# Reading a Helical Minibinder Against a DUF4406 Domain-Containing Protein

The target is a DUF4406 domain-containing protein.

Target sequence: MRVYISGPITGTEDYQERFAKAQEHLESQGYTVINPALVDMIMPADATYDEYMCVDYCLLDMCDTIYMLEGWEKSPGANRELGFALAKHHTIMRENVK

Starting binder sequence: SNVIPSIEDYVKERAQGLKDDLTAAANAGDSDEVDEVVGLGKDFFDTLIFYPPKNGYKALYQEFLDLWEELVN

Predicted starting complex, target first:
Amino acid sequence: MRVYISGPITGTEDYQERFAKAQEHLESQGYTVINPALVDMIMPADATYDEYMCVDYCLLDMCDTIYMLEGWEKSPGANRELGFALAKHHTIMRENVK
Amino acid sequence: SNVIPSIEDYVKERAQGLKDDLTAAANAGDSDEVDEVVGLGKDFFDTLIFYPPKNGYKALYQEFLDLWEELVN
């Protein structure tokens, strides 16, 4: 299984740490993880929101599972990714949610 | 039994959450929160309905938009 991590990035100062912790957790469970927070390391300084989303949709499409971090409900990007994932019939997982 | 919810169940759950948030924001008179919730709803539904032939969800999107118009007007 390949798992894409989705959650708040814009306006969230600790997002790289939260995504990294989620990645470590999922890998410890035996999943292969795609962490889109790492995309920032390869994008040019003037990359647009649409350019980031384009890359992220490709990464999400490579996965069969989306892992929704706490706070995703208020994240525009995470809401777009959830709609995409549901349309593509991804398995939905949620961080620490009943 | 305790099976994983269907895709349709997840869609309905998110749609209901957006409707509840929109109603709460409108009832509180919080126009900034109304605008935020509408934006989040558009973000979700725009990608959800992009991939036909599963466009039964267009009606659900229209229900959310109709609620917005009802509550704001």

Every structure and every effect on binding described here is computed, taken from how a structure prediction model rates the interface, and none of it has been measured.

## 1. E13D/L40M

The starting design is the first template. What happens if the binder's helix 1 takes a shorter acid, E13D, while its helix 2 swaps one nonpolar side chain for another, L40M?

The variant scores far below the template, which stays as it is. In the template, E13 forms a salt bridge with the target's R94, and L40 packs against the target's K74 and P76. The variant has no placement the model trusts, so there are no new contacts to compare. Both substitutions keep the general character of the side chain, and the contacts do not explain so large a drop or say which change matters more.

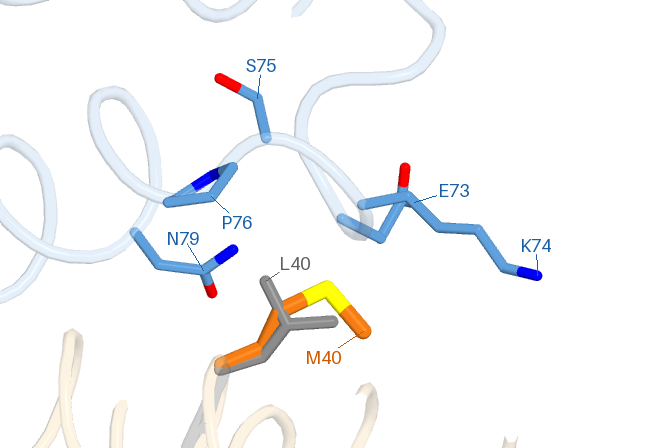
Close-up of L40M, with the old side chain in gray, the new one in orange and the target's E73, K74, S75, P76 and N79 in blue. Only one of the repeated predictions is pictured each time, with dashes for its possible hydrogen bonds; the description keeps to bonds found in a majority of the models.

## 2. L48A

What if L48, on the binder's helix 2, is cut back to a small alanine, with nothing else changed?

The substitution is predicted to destabilize the complex. L48 packs on the target's G83, L86 and A87, while A48 keeps only G83. The binder's F44 also loses its packing on the target's N79. Because L48A is alone here, the result belongs to it: the likely reason is that alanine is too small to fill the nonpolar space leucine occupies. The template is unchanged.

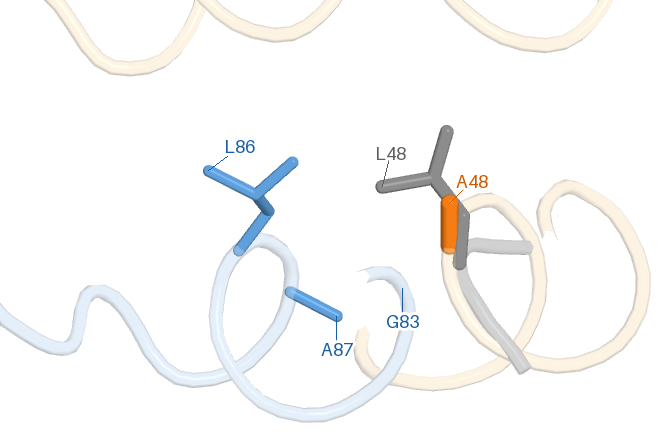
Close-up of L48A with the target's G83, L86 and A87.

## 3. D43Q/T47V

Two helix 2 positions change together: D43Q removes a charge, and T47V removes a hydroxyl. Does the binder miss either one?

Predicted binding is improved, and this variant becomes the template. D43 packs on the target's P76 and R80 and has a salt bridge with R80; Q43 keeps the packing and has a hydrogen bond to R80 instead. T47 touches the target's Y57, R80, G83 and F84, and its side chain hydrogen-bonds to the backbone of R80 and F84. V47 keeps only the packing on F84.

So the better design has fewer contacts at position 47. Perhaps nonpolar valine is more at ease beside aromatic F84, but the pair was tried together and neither substitution can claim the gain.

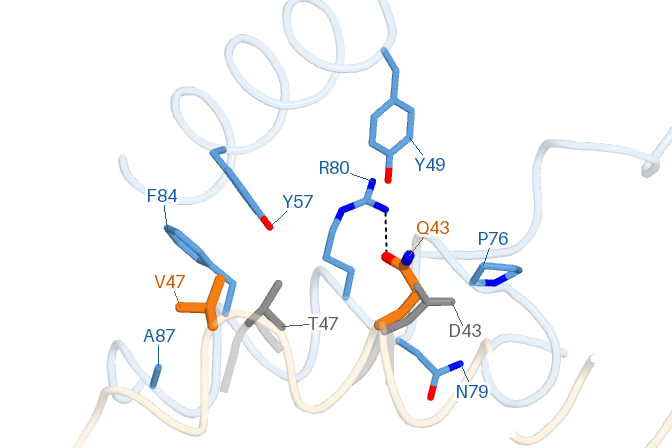
Close-up of T47V and D43Q with the target's Y49, Y57, P76, N79, R80, F84 and A87.

## 4. I7T/Q43D

Now the acid returns on helix 2 with Q43D, while helix 1 trades a nonpolar side chain for a small polar one, I7T. Does the balance shift?

Predicted binding is essentially unchanged, so the template stays. T7 still packs on the target's L86 and H89 and adds a hydrogen bond to H89. D43 keeps its packing on P76 and R80 and exchanges the hydrogen bond to R80 for a salt bridge. Either side chain gives the target's positively charged R80 a polar partner, which may be why the pair is tolerated.

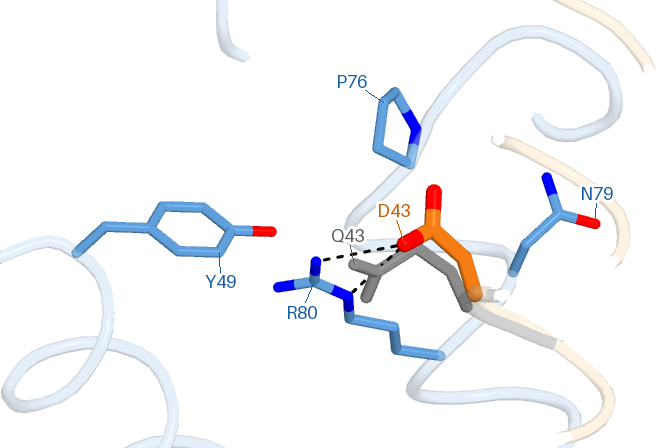
Close-up of Q43D with the target's Y49, P76, N79 and R80.

## 5. R14M/Q43E

What if position 43 takes the longer acid, Q43E, and helix 1 gives up an arginine for a nonpolar side chain, R14M?

This variant is predicted to be severely damaging, and the template is kept. R14 packs on the target's W72 and E73, and its side chain hydrogen-bonds to the backbone of E73 and to N79. Q43 packs on P76 and R80 and hydrogen-bonds to R80. The new complex cannot be placed with confidence, so its contacts are unknown. Methionine cannot replace arginine's hydrogen bonds, which makes R14M a reasonable suspect, though Q43E is not cleared.

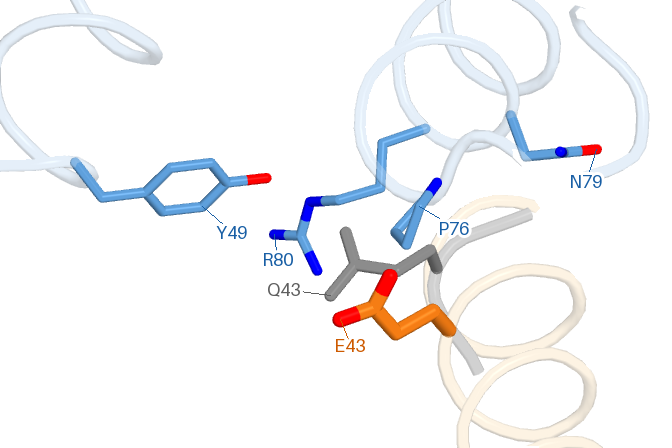
Close-up of Q43E with the target's Y49, P76, N79 and R80.

## 6. I7Y/E33M/L40Y

Can the binder carry larger aromatics at two places, I7Y on helix 1 and L40Y on helix 2, while E33M removes a helix 2 charge?

The variant is expected to hurt binding badly, and the template does not move. Before the change, I7 packs on the target's L86 and H89, E33 has a salt bridge with K74, and L40 packs on K74 and P76. Afterwards no reliable pose remains to inspect. One plausible cost is the loss of a negative charge facing positive K74, but three substitutions arrive together and the blame cannot be divided.

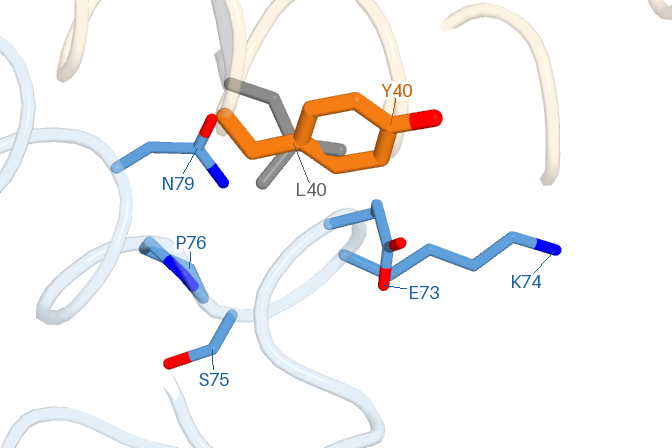
Close-up of L40Y with the target's E73, K74, S75, P76 and N79.

## 7. L40F/V47E

On helix 2, L40F brings in an aromatic ring and V47E a negative charge. With R80 of the target close by, is the charge welcome?

Predicted binding is greatly reduced, and the template stays. Yet the contact list grows. F40 keeps the packing on the target's K74 and P76. E47 packs on Y57, R80, G83 and F84, with a hydrogen bond to Y57 and a salt bridge with R80. Q43, meanwhile, loses its hydrogen bond to R80.

More contacts do not mean a better score. A charge set against aromatic F84 may cost more than the salt bridge returns, although L40F could share the responsibility.

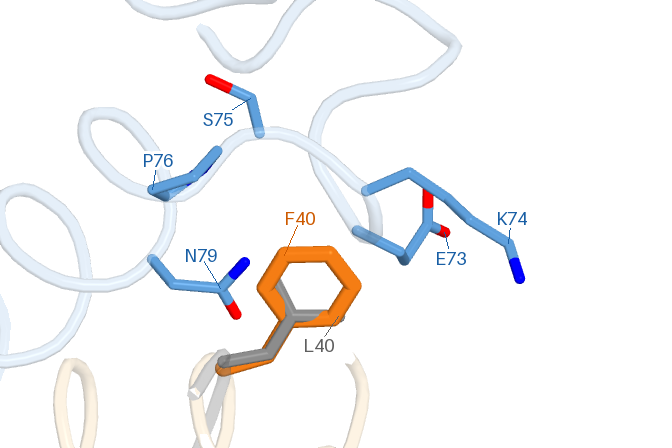
Close-up of L40F with the target's E73, K74, S75, P76 and N79.

## 8. Y10F/E33Y

Y10F strips a hydroxyl from helix 1, and E33Y puts an aromatic ring where helix 2 had an acid. How much do these polar groups matter?

The variant scores far below the template, which is retained. F10 still packs on the target's L82, L86 and I92, and now on R94, but the hydrogen bond Y10 made to R94 is gone. At position 33, the salt bridge with the target's K74 gives way to a glancing touch. Tyrosine has no negative charge to offer K74, so E33Y is a likely contributor, not a proven one.

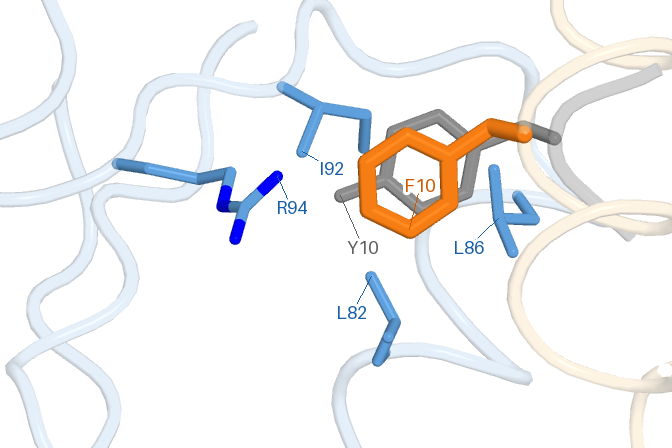
Close-up of Y10F with the target's L82, L86, I92 and R94.

## 9. R14L/L40R

What if a positive charge leaves helix 1 through R14L and another appears on helix 2 through L40R?

The pair is predicted to destabilize the complex strongly, so the template holds. R14's packing on the target's W72 and E73, and its hydrogen bonds to N79 and the backbone of E73, can no longer be counted on, nor can L40's packing on K74 and P76: the model finds no dependable pose. R40 would bring a positive charge towards positive K74, a probable source of repulsion. Whether that outweighs the loss of R14 is left open.

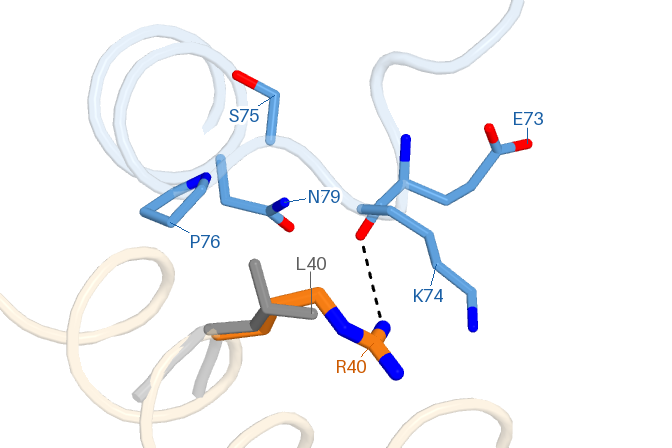
Close-up of L40R with the target's E73, K74, S75, P76 and N79.

## 10. Y10W/E33Q/L48I

Here Y10W enlarges an aromatic on helix 1, while on helix 2 E33Q drops a charge and L48I only changes the branching of a nonpolar side chain. Does the extra bulk pay?

Predicted binding falls a long way, and the template survives. W10 does reach more of the target, packing on W72, L82, L86, I92 and R94. But Q33 has no lasting contact where E33 had a salt bridge with K74, and I48 packs on L86 without the A87 contact L48 had. The lost charge opposite K74 may weigh heavily, though the three effects remain tangled.

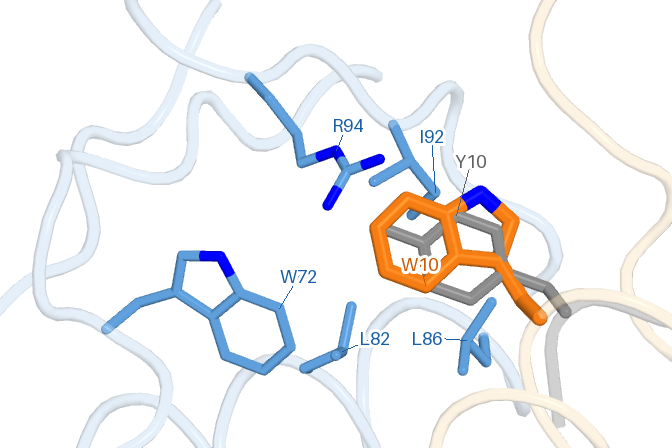
Close-up of Y10W with the target's W72, L82, L86, I92 and R94.

## 11. I7V/L48R

I7V trims a nonpolar side chain on helix 1, and L48R places a long charged one on helix 2. Can the interface absorb both?

The variant is predicted to be highly damaging, leaving the template in place. V7 holds on to the target's L86 but loses H89. R48 makes no steady contact at all, whereas L48 packs on L86 and A87. A positive charge is a poor match for those nonpolar neighbors, so L48R looks the more suspect of the two, without being isolated.

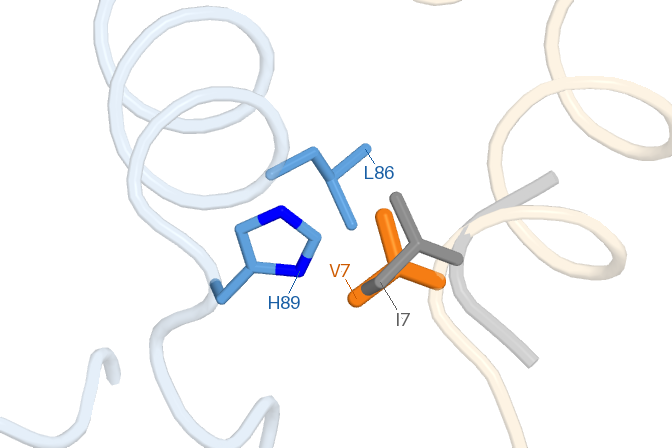
Close-up of I7V with the target's L86 and H89.

## 12. L48Q/Y51F

What if position 48 becomes polar but uncharged, L48Q, and Y51F removes a hydroxyl near the end of helix 2?

The outcome is expected to be much worse binding, and the template stays. L48 packs on the target's L86 and A87, and Y51 on A87; the variant has no trustworthy pose to set beside them. Glutamine's polarity probably suits this nonpolar patch badly, but Y51F changes at the same time.

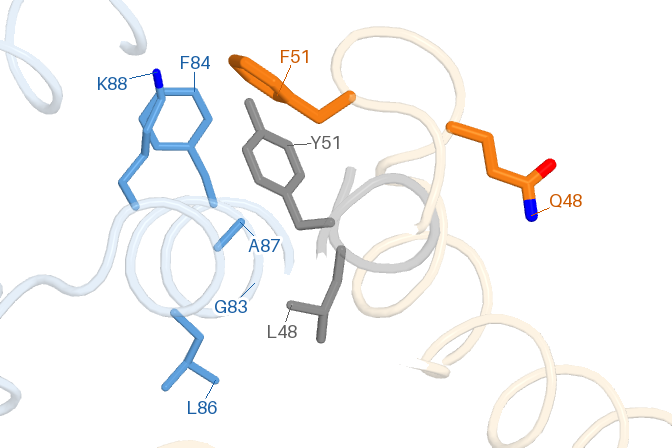
Close-up of Y51F and L48Q, the variant laid onto the earlier design's pose, with the target's G83, F84, L86, A87 and K88.

## 13. E36Y/L40Q

On helix 2, E36Y exchanges an acid for an aromatic, and L40Q a nonpolar side chain for a polar one. Is either role replaceable?

The variant scores far below the template, which is not replaced. E36 has a salt bridge with the target's K74, and L40 packs on K74 and P76. The model no longer settles on a placement. Losing a negative charge near K74 is a likely penalty, but the contribution of L40Q cannot be separated from it.

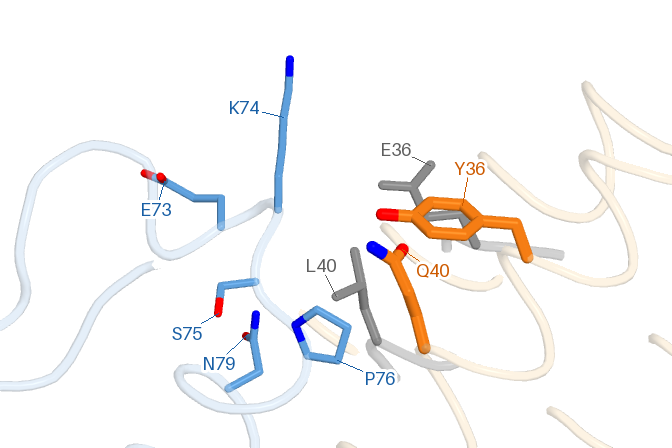
Close-up of L40Q and E36Y with the target's E73, K74, S75, P76 and N79.

## 14. S1N/A15H/Q43D

Q43D comes back, this time with S1N in the leading loop and A15H on helix 1. Does the new company matter?

Predicted binding is sharply reduced, and the template remains. Strangely, the interface looks intact. D43 packs on the target's P76 and R80 and has its salt bridge with R80, N1 just grazes M93, and H15, like A15, has no steady contact. V47, L48 and Y51 even gain packing on R80, G83 and F84 respectively. The contacts do not explain the result. Since Q43D was tolerated beside I7T, S1N and A15H draw more suspicion, but only that.

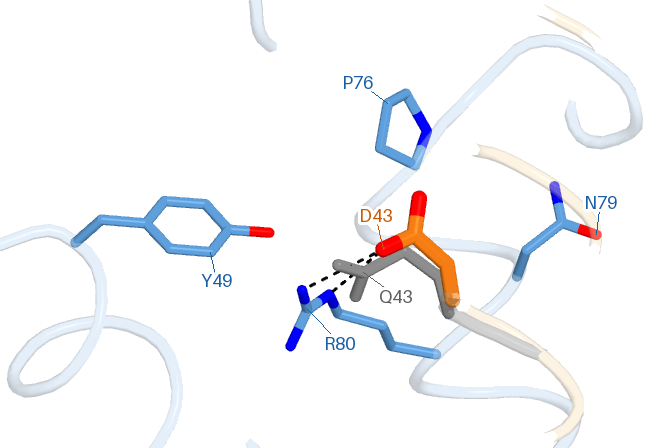
Close-up of Q43D with the target's Y49, P76, N79 and R80.

## 15. E8D/G17E

What of two helix 1 positions that do not face the target, changed by E8D and G17E?

They are predicted to be tolerated together: the score barely differs, and the template stays. Neither position has a steady target contact before or after. The one shift is that the binder's L48 picks up packing on the target's G83. Away from the interface, there is probably little for these side chains to gain or lose.

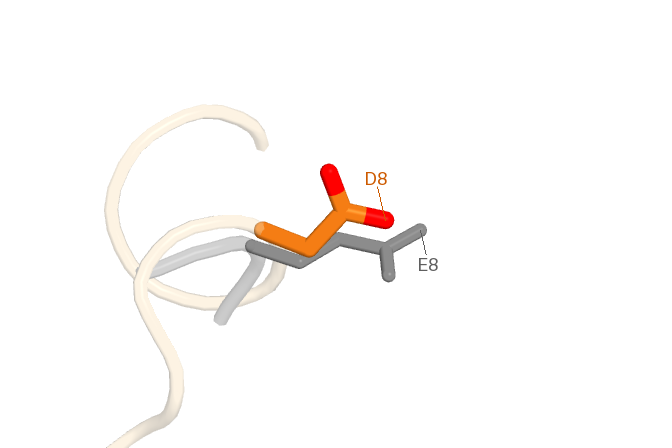
Close-up of E8D, where no target residue is close enough to be drawn.

## 16. P52D

In the loop just after helix 2, P52D replaces a rigid nonpolar residue with a charged one. Can a position without target contacts matter?

The substitution is predicted to be advantageous, and the variant becomes the template. D52 now packs on the target's A87. Elsewhere, R14 gains L82, V47 gains R80 and L48 gains G83, while Y10 loses I92 and Y51 loses A87. P52D stands alone, so the improvement is its own, but this modest reshuffle of contacts does not fully account for it.

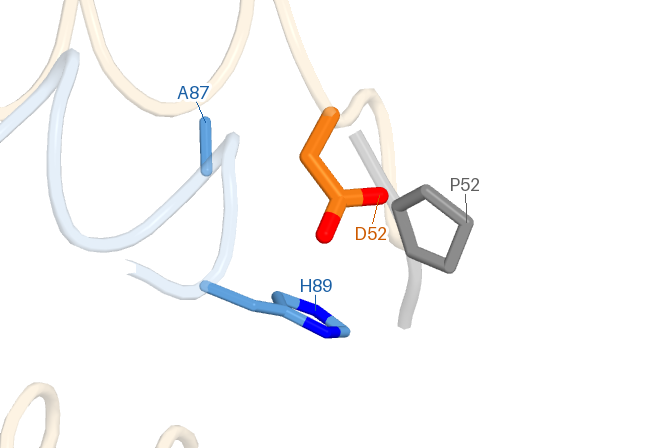
Close-up of P52D, the old binder laid onto the new pose, with the target's A87 and H89.

## 17. N2Q/Y10M/Q43D

N2Q lengthens a polar side chain in the leading loop, Y10M swaps an aromatic for a flexible nonpolar chain on helix 1, and Q43D restores the acid on helix 2. What do they do together?

The variant is expected to help, scoring above the template and taking its place. M10 packs on the target's L86 and I92, where Y10 had only L86. D43 keeps its packing on P76 and R80 and has a salt bridge with R80 in place of the hydrogen bond. Q2 has no steady contact. Methionine's nonpolar chain probably suits L86 and I92, though the gain belongs to the trio.

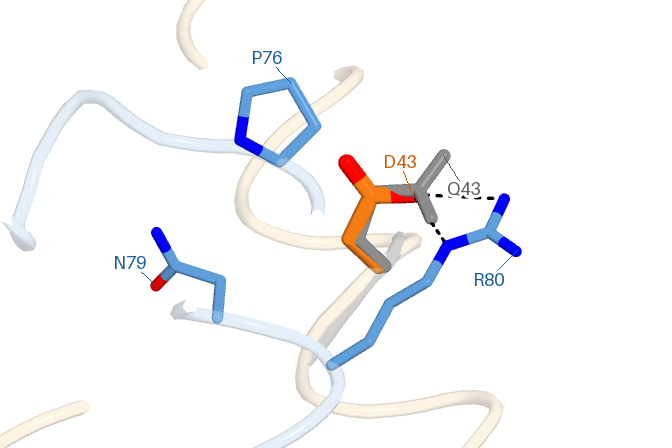
Close-up of Q43D with the target's P76, N79 and R80.

## The design that results

The last variant is the overall best, and its predicted binding is far above that of the starting design. It differs from the start by N2Q, Y10M, T47V and P52D; position 43 is back to its original D.

Final binder sequence: SQVIPSIEDMVKERAQGLKDDLTAAANAGDSDEVDEVVGLGKDFFDVLIFYDPKNGYKALYQEFLDLWEELVN

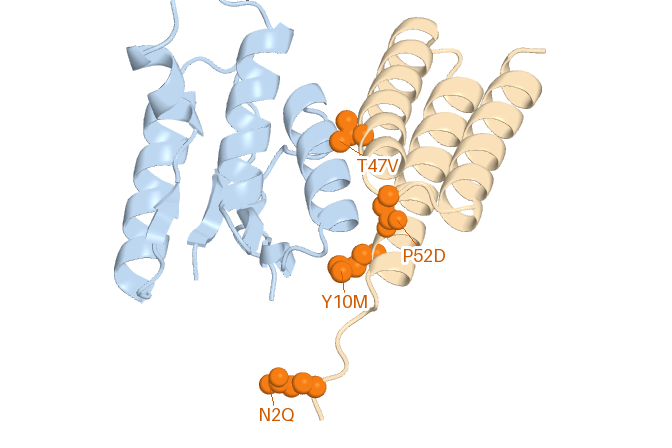
The whole final complex, target in pale blue and binder in pale orange, with the side chains that differ from the start as orange spheres.

## What this target wants from a binder

The predictions favor two binder helices that set a nonpolar core against the target and polar partners around it.

In the core, position 48 has the clearest lesson. It favors leucine: alanine alone is predicted to hurt, and I, R and Q all appear in much worse variants, though with other changes. F44 packs on the target's N79, L82, G83 and L86, and V11 on L86, but neither was varied. Position 10 can be methionine, facing L86 and I92; F and W came only in poor combinations. At position 7, isoleucine serves well and threonine is tolerated beside Q43D. Valine at 47 appears in every improved design, while glutamate there came with a large loss.

At the edge, the predictions favor an acid at position 33 for K74, arginine at 14 for N79 and the backbone of E73, and D or Q at 43 for R80. Every variant that replaced E33 or R14 fell far, always with company. Leucine at 40, beside K74 and P76, is also best left alone: M, Y, F, R and Q all came with large losses, none of them isolated.

Aspartate at 52 is the one helpful substitution tested by itself. What to avoid, then, is polarity or charge near L86 and A87, lost charge opposite K74, and the assumption that more contacts mean stronger predicted binding.